# Pairing a minibinder with a Xylaria glutamine amidotransferase domain

The site on this glutamine amidotransferase domain-containing protein from Xylaria posed a mixed chemical problem: a strand offered backbone hydrogen bonds, while the neighbouring helices set aromatic and aliphatic side chains among charged ones. A binder had to cover the former without stranding the latter away from water.

Target sequence: MVLDYPHKKLLGICWGHQTISSVFGGKLVDAAVPEMGVASVKLTNHGRAFFHEAAASETFNLQQHHRREVAAAPFGFVSLAQSNQCFLSESNAILTFQGHPEKDSETARLRLHDSMRWFGFDALSDEKAWAQLEMLINTPHDGEMVWRRVFEWVREPYSETGATQQKAALALAEKASKM

Starting binder, 72 residues: DIDVIARVVFDGVVIEVYRIDDDHVEIKIVFPDRLLFVLGSFDFSRGDSPEDYYIAVSLIFRVLREELEESS

The binder's fourth strand paired with target residues His7 to Ile13, and its helix lay across target Glu102, Trp147 and Phe151. All structures and effects here were computed by prediction, never measured. Each trial modified the reference, the best design so far. Replaced residues are always the binder's, and their contact partners the target's.

## Trial 1: Phe31 and Leu36

Leucine went in place of Phe31, a third-strand residue touching target Phe151 and Val154, and tyrosine in place of Leu36, which met Lys9 and Val154 from the pairing strand. Assuming both replacements, the predicted complex was far less stable. No reliable pose emerged, leaving the cause open.

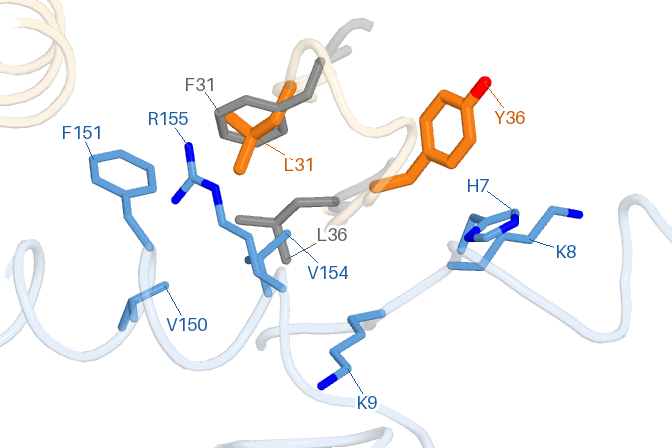
Leu31 and Tyr36 overlaid on the earlier pose near target Lys9, Phe151 and Val154, with old side chains gray, new ones orange and target residues blue. The close-ups each come from a single predicted structure, whose polar contacts are dashed; only those that persist from model to model count as bonds in the text.

## Trial 2: Ile60

Glutamine went in place of Ile60, a helix residue resting on target Glu102 and Trp147. The effect on binding was a probable impairment. Gln60 kept only Glu102, and binder Leu59 also left Trp147, suggesting that the indole needed a nonpolar neighbour.

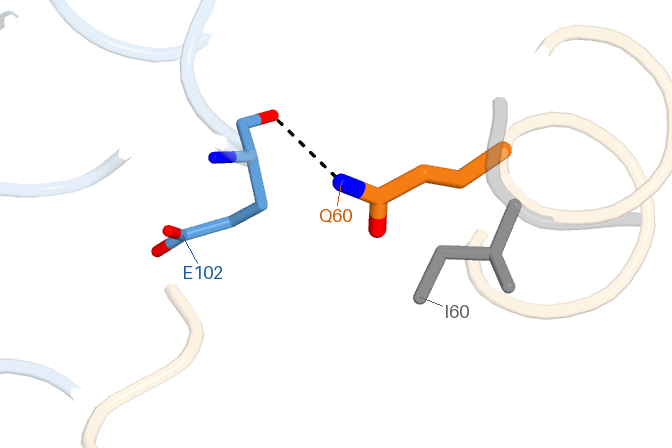
Glutamine in place of Ile60 near target Glu102, with the old binder overlaid on the new pose.

## Trial 3: Glu67

Phenylalanine went in place of Glu67, which grazed target Arg148 and Phe151 from the helix. This binder was predicted to bind more strongly and became the reference. Phe67 lay against Phe151, Glu152 and Arg155, and binder Ser71 gained a hydrogen bond to Arg155. The ring probably extended the nonpolar interface over surface that glutamate had left uncovered.

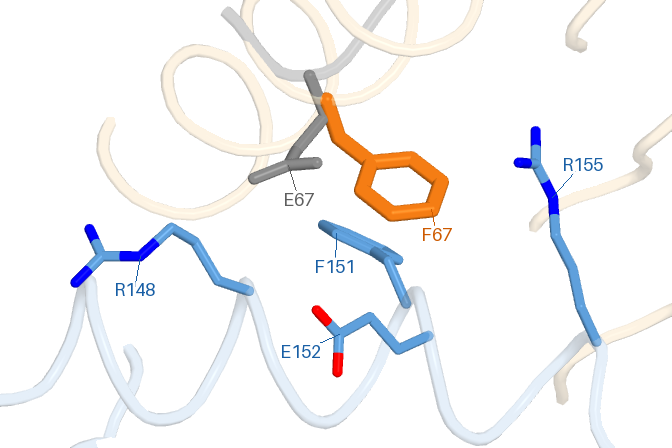
Phenylalanine in place of Glu67, with target Arg148, Phe151, Glu152 and Arg155.

## Trial 4: Leu36 and Leu39

Tryptophan went in place of Leu36, beside target Lys9 and Val154, and tyrosine in place of Leu39, which touched Trp15 and Gly16 and paired with the backbone of Leu11 and Ile13. With these in place, the modelled binder fell far below the reference. Its placement was uncertain; large rings may have crowded the strand pairing.

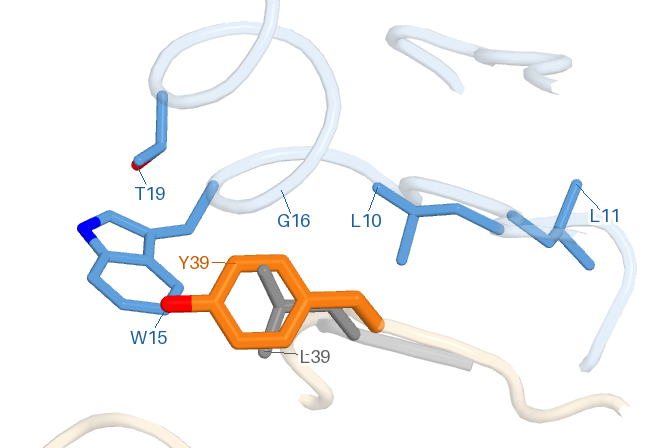
Tyrosine in place of Leu39, with target Leu10, Leu11, Trp15 and Gly16.

## Trial 5: Leu39 and Leu68

Phenylalanine went in place of both Leu39, against target Trp15 and Gly16, and Leu68, a helix residue skimming Arg155. Given this pair, the computed complex was much less stable. Phe39 kept the backbone pairing and also reached Thr19, while Phe68 found no lasting partner and binder Ser71 lost its bond to Arg155. These contacts hardly explained so large a drop.

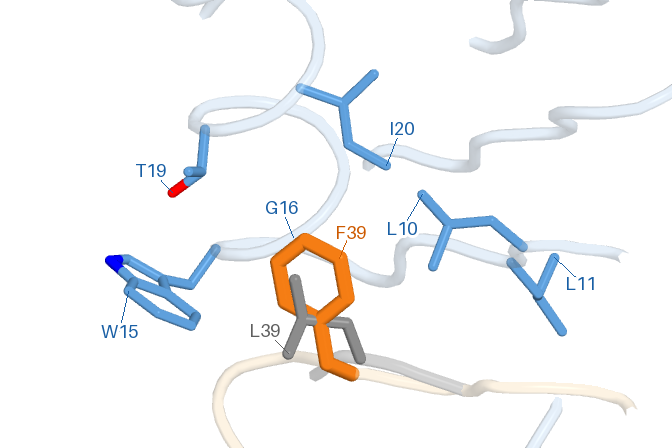
Phenylalanine in place of Leu39, with target Trp15, Gly16 and Thr19.

## Trial 6: Leu36 and Val63

Glutamate went in place of Leu36, next to target Lys9 and Val154, and histidine in place of Val63, which the helix pressed against Glu144, Trp147, Arg148 and Phe151. A severe impairment was probable. The model could not settle on a pose, perhaps because both replacements put polar groups into nonpolar packing.

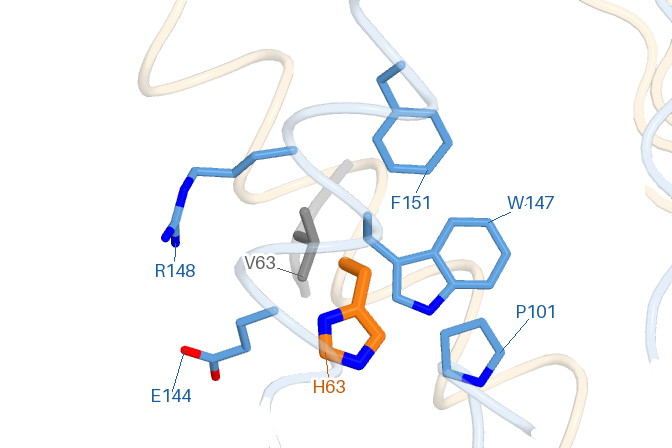
Histidine in place of Val63, with target Glu144, Trp147, Arg148 and Phe151.

## Trial 7: Asp23, Arg46 and Leu64

Glutamate went in place of Asp23, a loop residue without steady contacts, tyrosine in place of Arg46, in a loop near like-charged target Arg111, and glutamate in place of Leu64, on Phe151. Predicted binding was far weaker. Neither loop replacement engaged the target, while Glu64 still met Phe151. A carboxylate against that ring was the likeliest cost, though it was not tested alone.

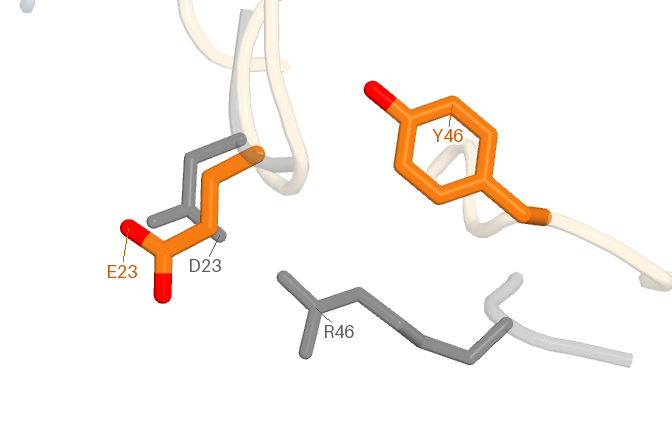
Tyr46 and Glu23, with the old binder overlaid on the new pose and no target residue close enough to draw.

## Trial 8: Phe42 and Leu64

Tyrosine went in place of both Phe42, a loop residue on target Ile13 and Glu102, and Leu64, on Phe151. So altered, the binder appeared in the model to underperform the reference badly. Tyr64 stayed on Phe151, but Tyr42 left Ile13 and only brushed Glu102. Either the hydroxyl at 42 or the bulk at 64 could have disturbed the fit.

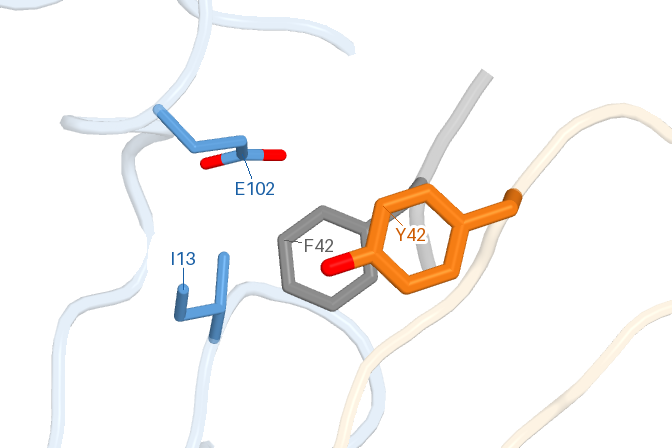
Tyrosine in place of Phe42, with target Ile13 and Glu102.

## Trial 9: Phe31 and Arg46

Lysine went in place of Phe31, on target Phe151 and Val154, and aspartate in place of Arg46, near Arg111. Assuming these replacements, the complex was expected to be far less stable. No dependable pose resulted. Losing the ring from a hydrophobic patch plausibly outweighed any relief of charge repulsion.

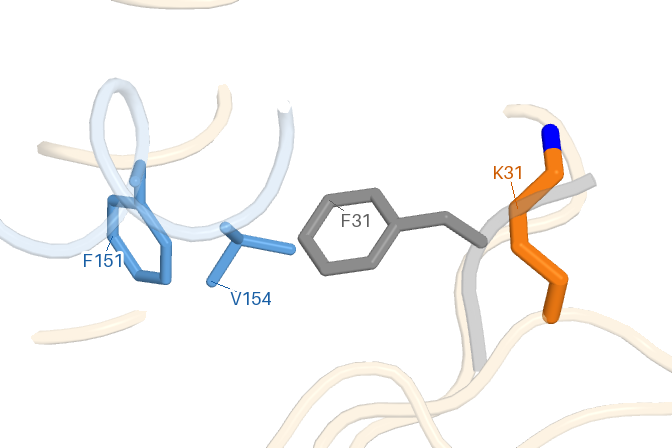
Lysine in place of Phe31, overlaid on the earlier pose beside target Phe151 and Val154.

## Trial 10: Leu39 and Ile55

Aspartate went in place of Leu39, on target Trp15 and Gly16, and serine in place of Ile55, a helix residue on Glu106. The pair was a probable impairment. Asp39 preserved the backbone pairing but traded Trp15 and Gly16 for Leu10, and Ser55 hydrogen-bonded to Thr107. That bond apparently could not repay the lost packing.

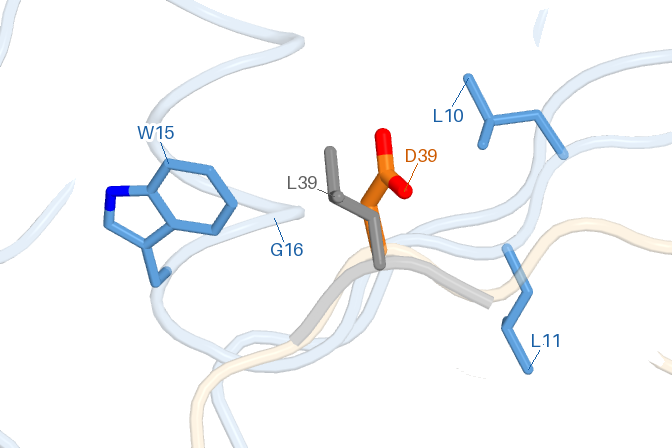
Aspartate in place of Leu39, with target Leu10, Leu11, Trp15 and Gly16.

## Trial 11: Arg34, Leu59 and Val63

Glutamate went in place of Arg34, on target His7 and Val154; methionine in place of Leu59, on Glu102, Glu144 and Trp147; and isoleucine in place of Val63, on Glu144, Trp147, Arg148 and Phe151. This binder was computed to bind much more weakly. Glu34 formed a salt bridge with Arg155, but Met59 abandoned Glu144 and Trp147 for Asp104, His141 and Gly143, and Ile63 lost Arg148. The longer side chains may have unseated the helix.

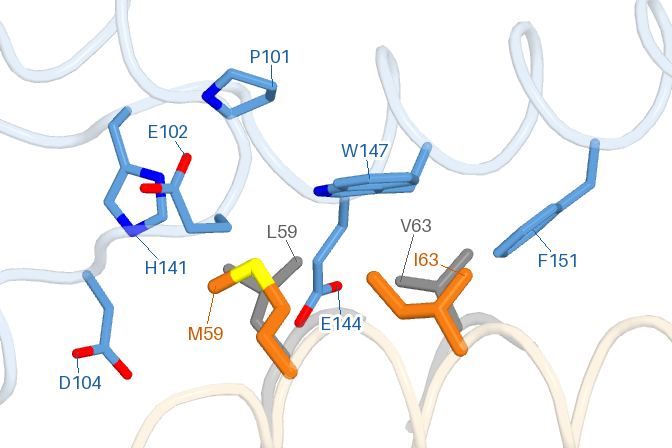
Met59 and Ile63, with target Glu102, Asp104, His141, Trp147 and Phe151.

## Trial 12: Val63

Glutamate alone went in place of Val63, amid target Glu144, Trp147, Arg148 and Phe151. With it in place, the predicted binding fell far short of the reference. Glu63 made a salt bridge with Arg148 but lost Phe151 and approached Glu144. Repulsion and partial burial of the charge probably outweighed the ion pair.

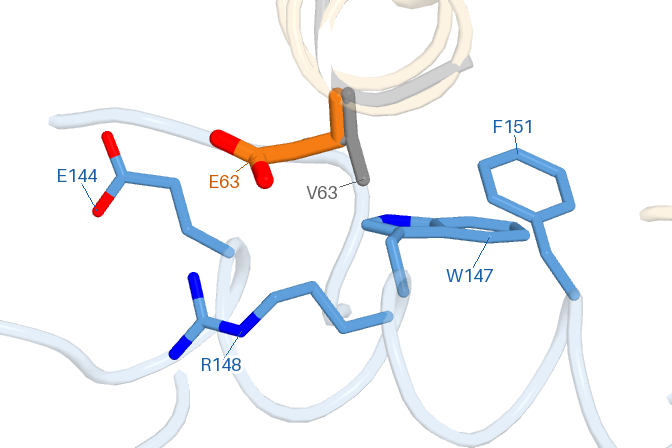
Glutamate in place of Val63, with target Glu144, Trp147, Arg148 and Phe151.

## Trial 13: Asp33 and Ile60

Histidine went in place of Asp33, a loop residue grazing target His7, and aspartate in place of Ile60, on Glu102 and Trp147. With both, the modelled complex was far less stable. No trustworthy pose was found, but an acid facing Glu102 and the indole was suspect, given the glutamine result.

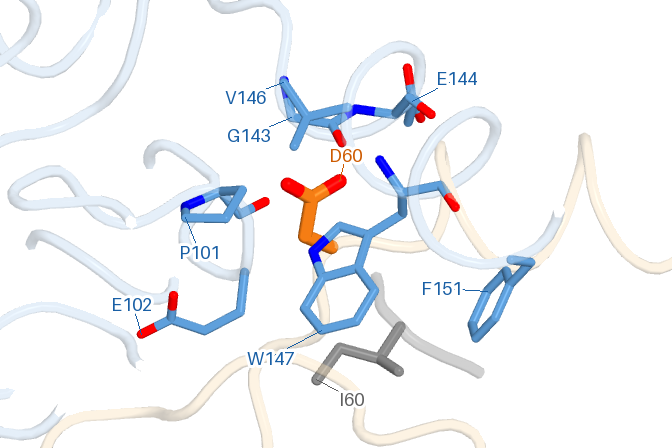
Aspartate in place of Ile60, overlaid on the earlier pose near target Glu102, Glu144 and Trp147.

## Trial 14: Gly40 and Ile55

Alanine went in place of Gly40, which skimmed target Ile13, Trp15 and Gly16 from the pairing strand, and arginine in place of Ile55, on Glu106. This was a probable improvement, and both passed into the reference. Ala40 still made little contact, whereas Arg55 kept Glu106, formed a salt bridge with Asp104 and hydrogen-bonded to Thr107. A long cation plausibly suited this acidic patch, although alanine may also have steadied the strand.

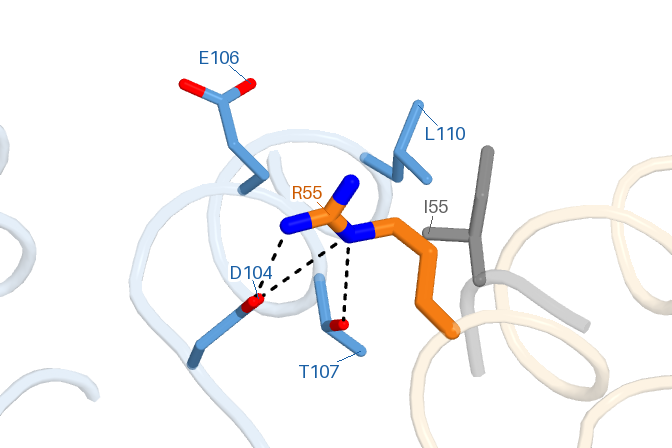
Arginine in place of Ile55, with target Asp104, Glu106 and Thr107.

## Trial 15: Leu36, Asp52 and Arg55

Methionine went in place of Leu36, on target Lys9 and Val154; glutamine in place of helix residue Asp52, paired with Arg111; and aspartate in place of Arg55, paired with Asp104. Binding was predicted to be weaker. Met36 additionally reached Leu11 and Val150, but Gln52 disengaged and Asp55 kept only a backbone-mediated hydrogen bond to Thr107. The lost salt bridges probably mattered more than the added packing.

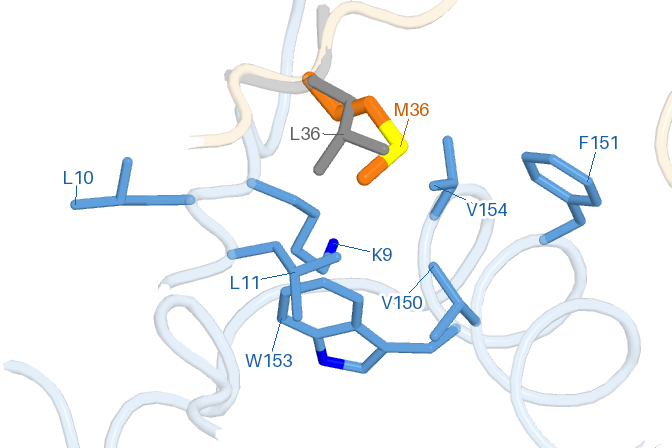
Methionine in place of Leu36, with target Lys9, Leu11, Val150 and Val154.

## Trial 16: Arg55 and Leu68

Threonine went in place of Arg55, which engaged target Asp104, Glu106 and Thr107, and tryptophan in place of Leu68, at the fringe of Arg155. Carrying these, the binder appeared to trail the reference in the prediction. Trp68 rested on Arg155, but Thr55 scarcely reached Thr107, and binder Asp52 lost its salt bridge to Arg111. This again suggested a need for reach and positive charge at 55.

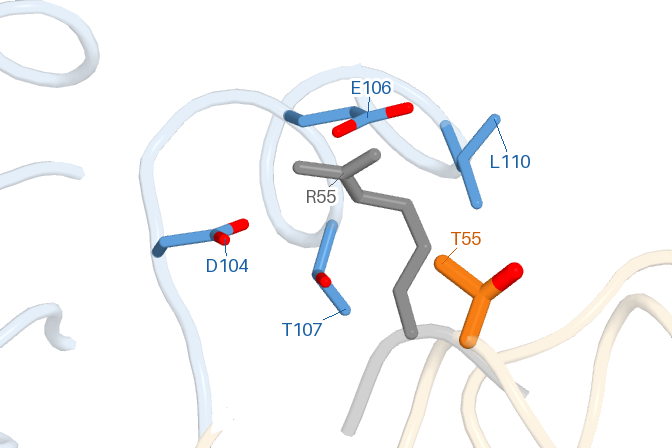
Threonine in place of Arg55, with target Asp104, Glu106 and Thr107.

## Trial 17: Asp23, Val38 and Ser41

Threonine went in place of Asp23, which had no steady partner. On the pairing strand, isoleucine went in place of Val38, on target Leu11, Ile13 and Trp147, and aspartate in place of Ser41, which grazed Trp15. With these, the predicted complex was more stable, and all were kept. Thr23 stayed free, Ile38 held the same partners, Asp41 settled against Trp15, and binder Arg55 lost its bond to Thr107. Isoleucine may have filled its space better, but the contacts did not single out a cause.

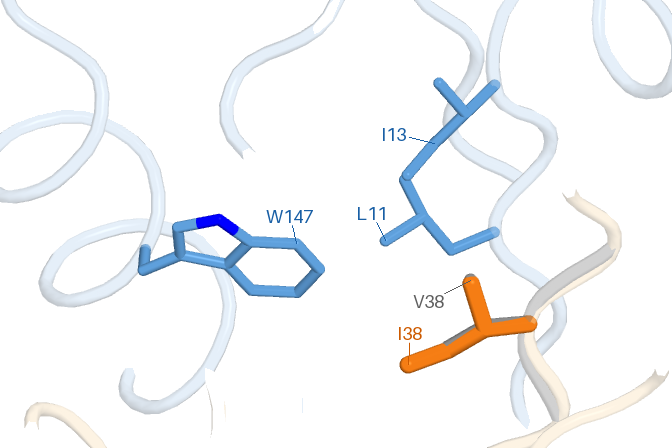
Isoleucine in place of Val38, with target Leu11, Ile13 and Trp147.

## What the target asked of a binder

The best design came from trial 17 and carried Thr23, Ile38, Ala40, Asp41, Arg55 and Phe67. Its interface was modelled with confidence, and its predicted binding far exceeded that of the start.

Final binder: DIDVIARVVFDGVVIEVYRIDDTHVEIKIVFPDRLLFILADFDFSRGDSPEDYYRAVSLIFRVLREFLEESS

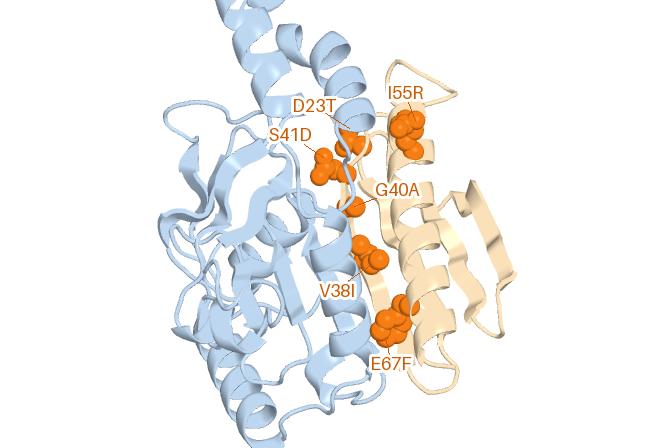
The final complex, target pale blue and binder pale orange, with side chains that differ from the start as orange spheres.

The predictions favored a strand pairing through binder residues 35, 37 and 39, with leucines at 36 and 39, isoleucine at 38 and Phe31 alongside. Over target Trp147 and Phe151, they favored a nonpolar helix face of Ile60, Val63 and Leu64, extended by Phe67. Charge fitted best around this core, where binder Arg55, Asp52 and Arg62 paired with target Asp104, Arg111 and Glu144, respectively.

The clearest things to avoid, each tested alone, were a polar amide at 60 and an acid at 63, even one that gained a salt bridge. Combined replacements argued less directly against aromatic rings at 36 and 39, losing Phe31, charge or bulk at 64, and short polar side chains at 55.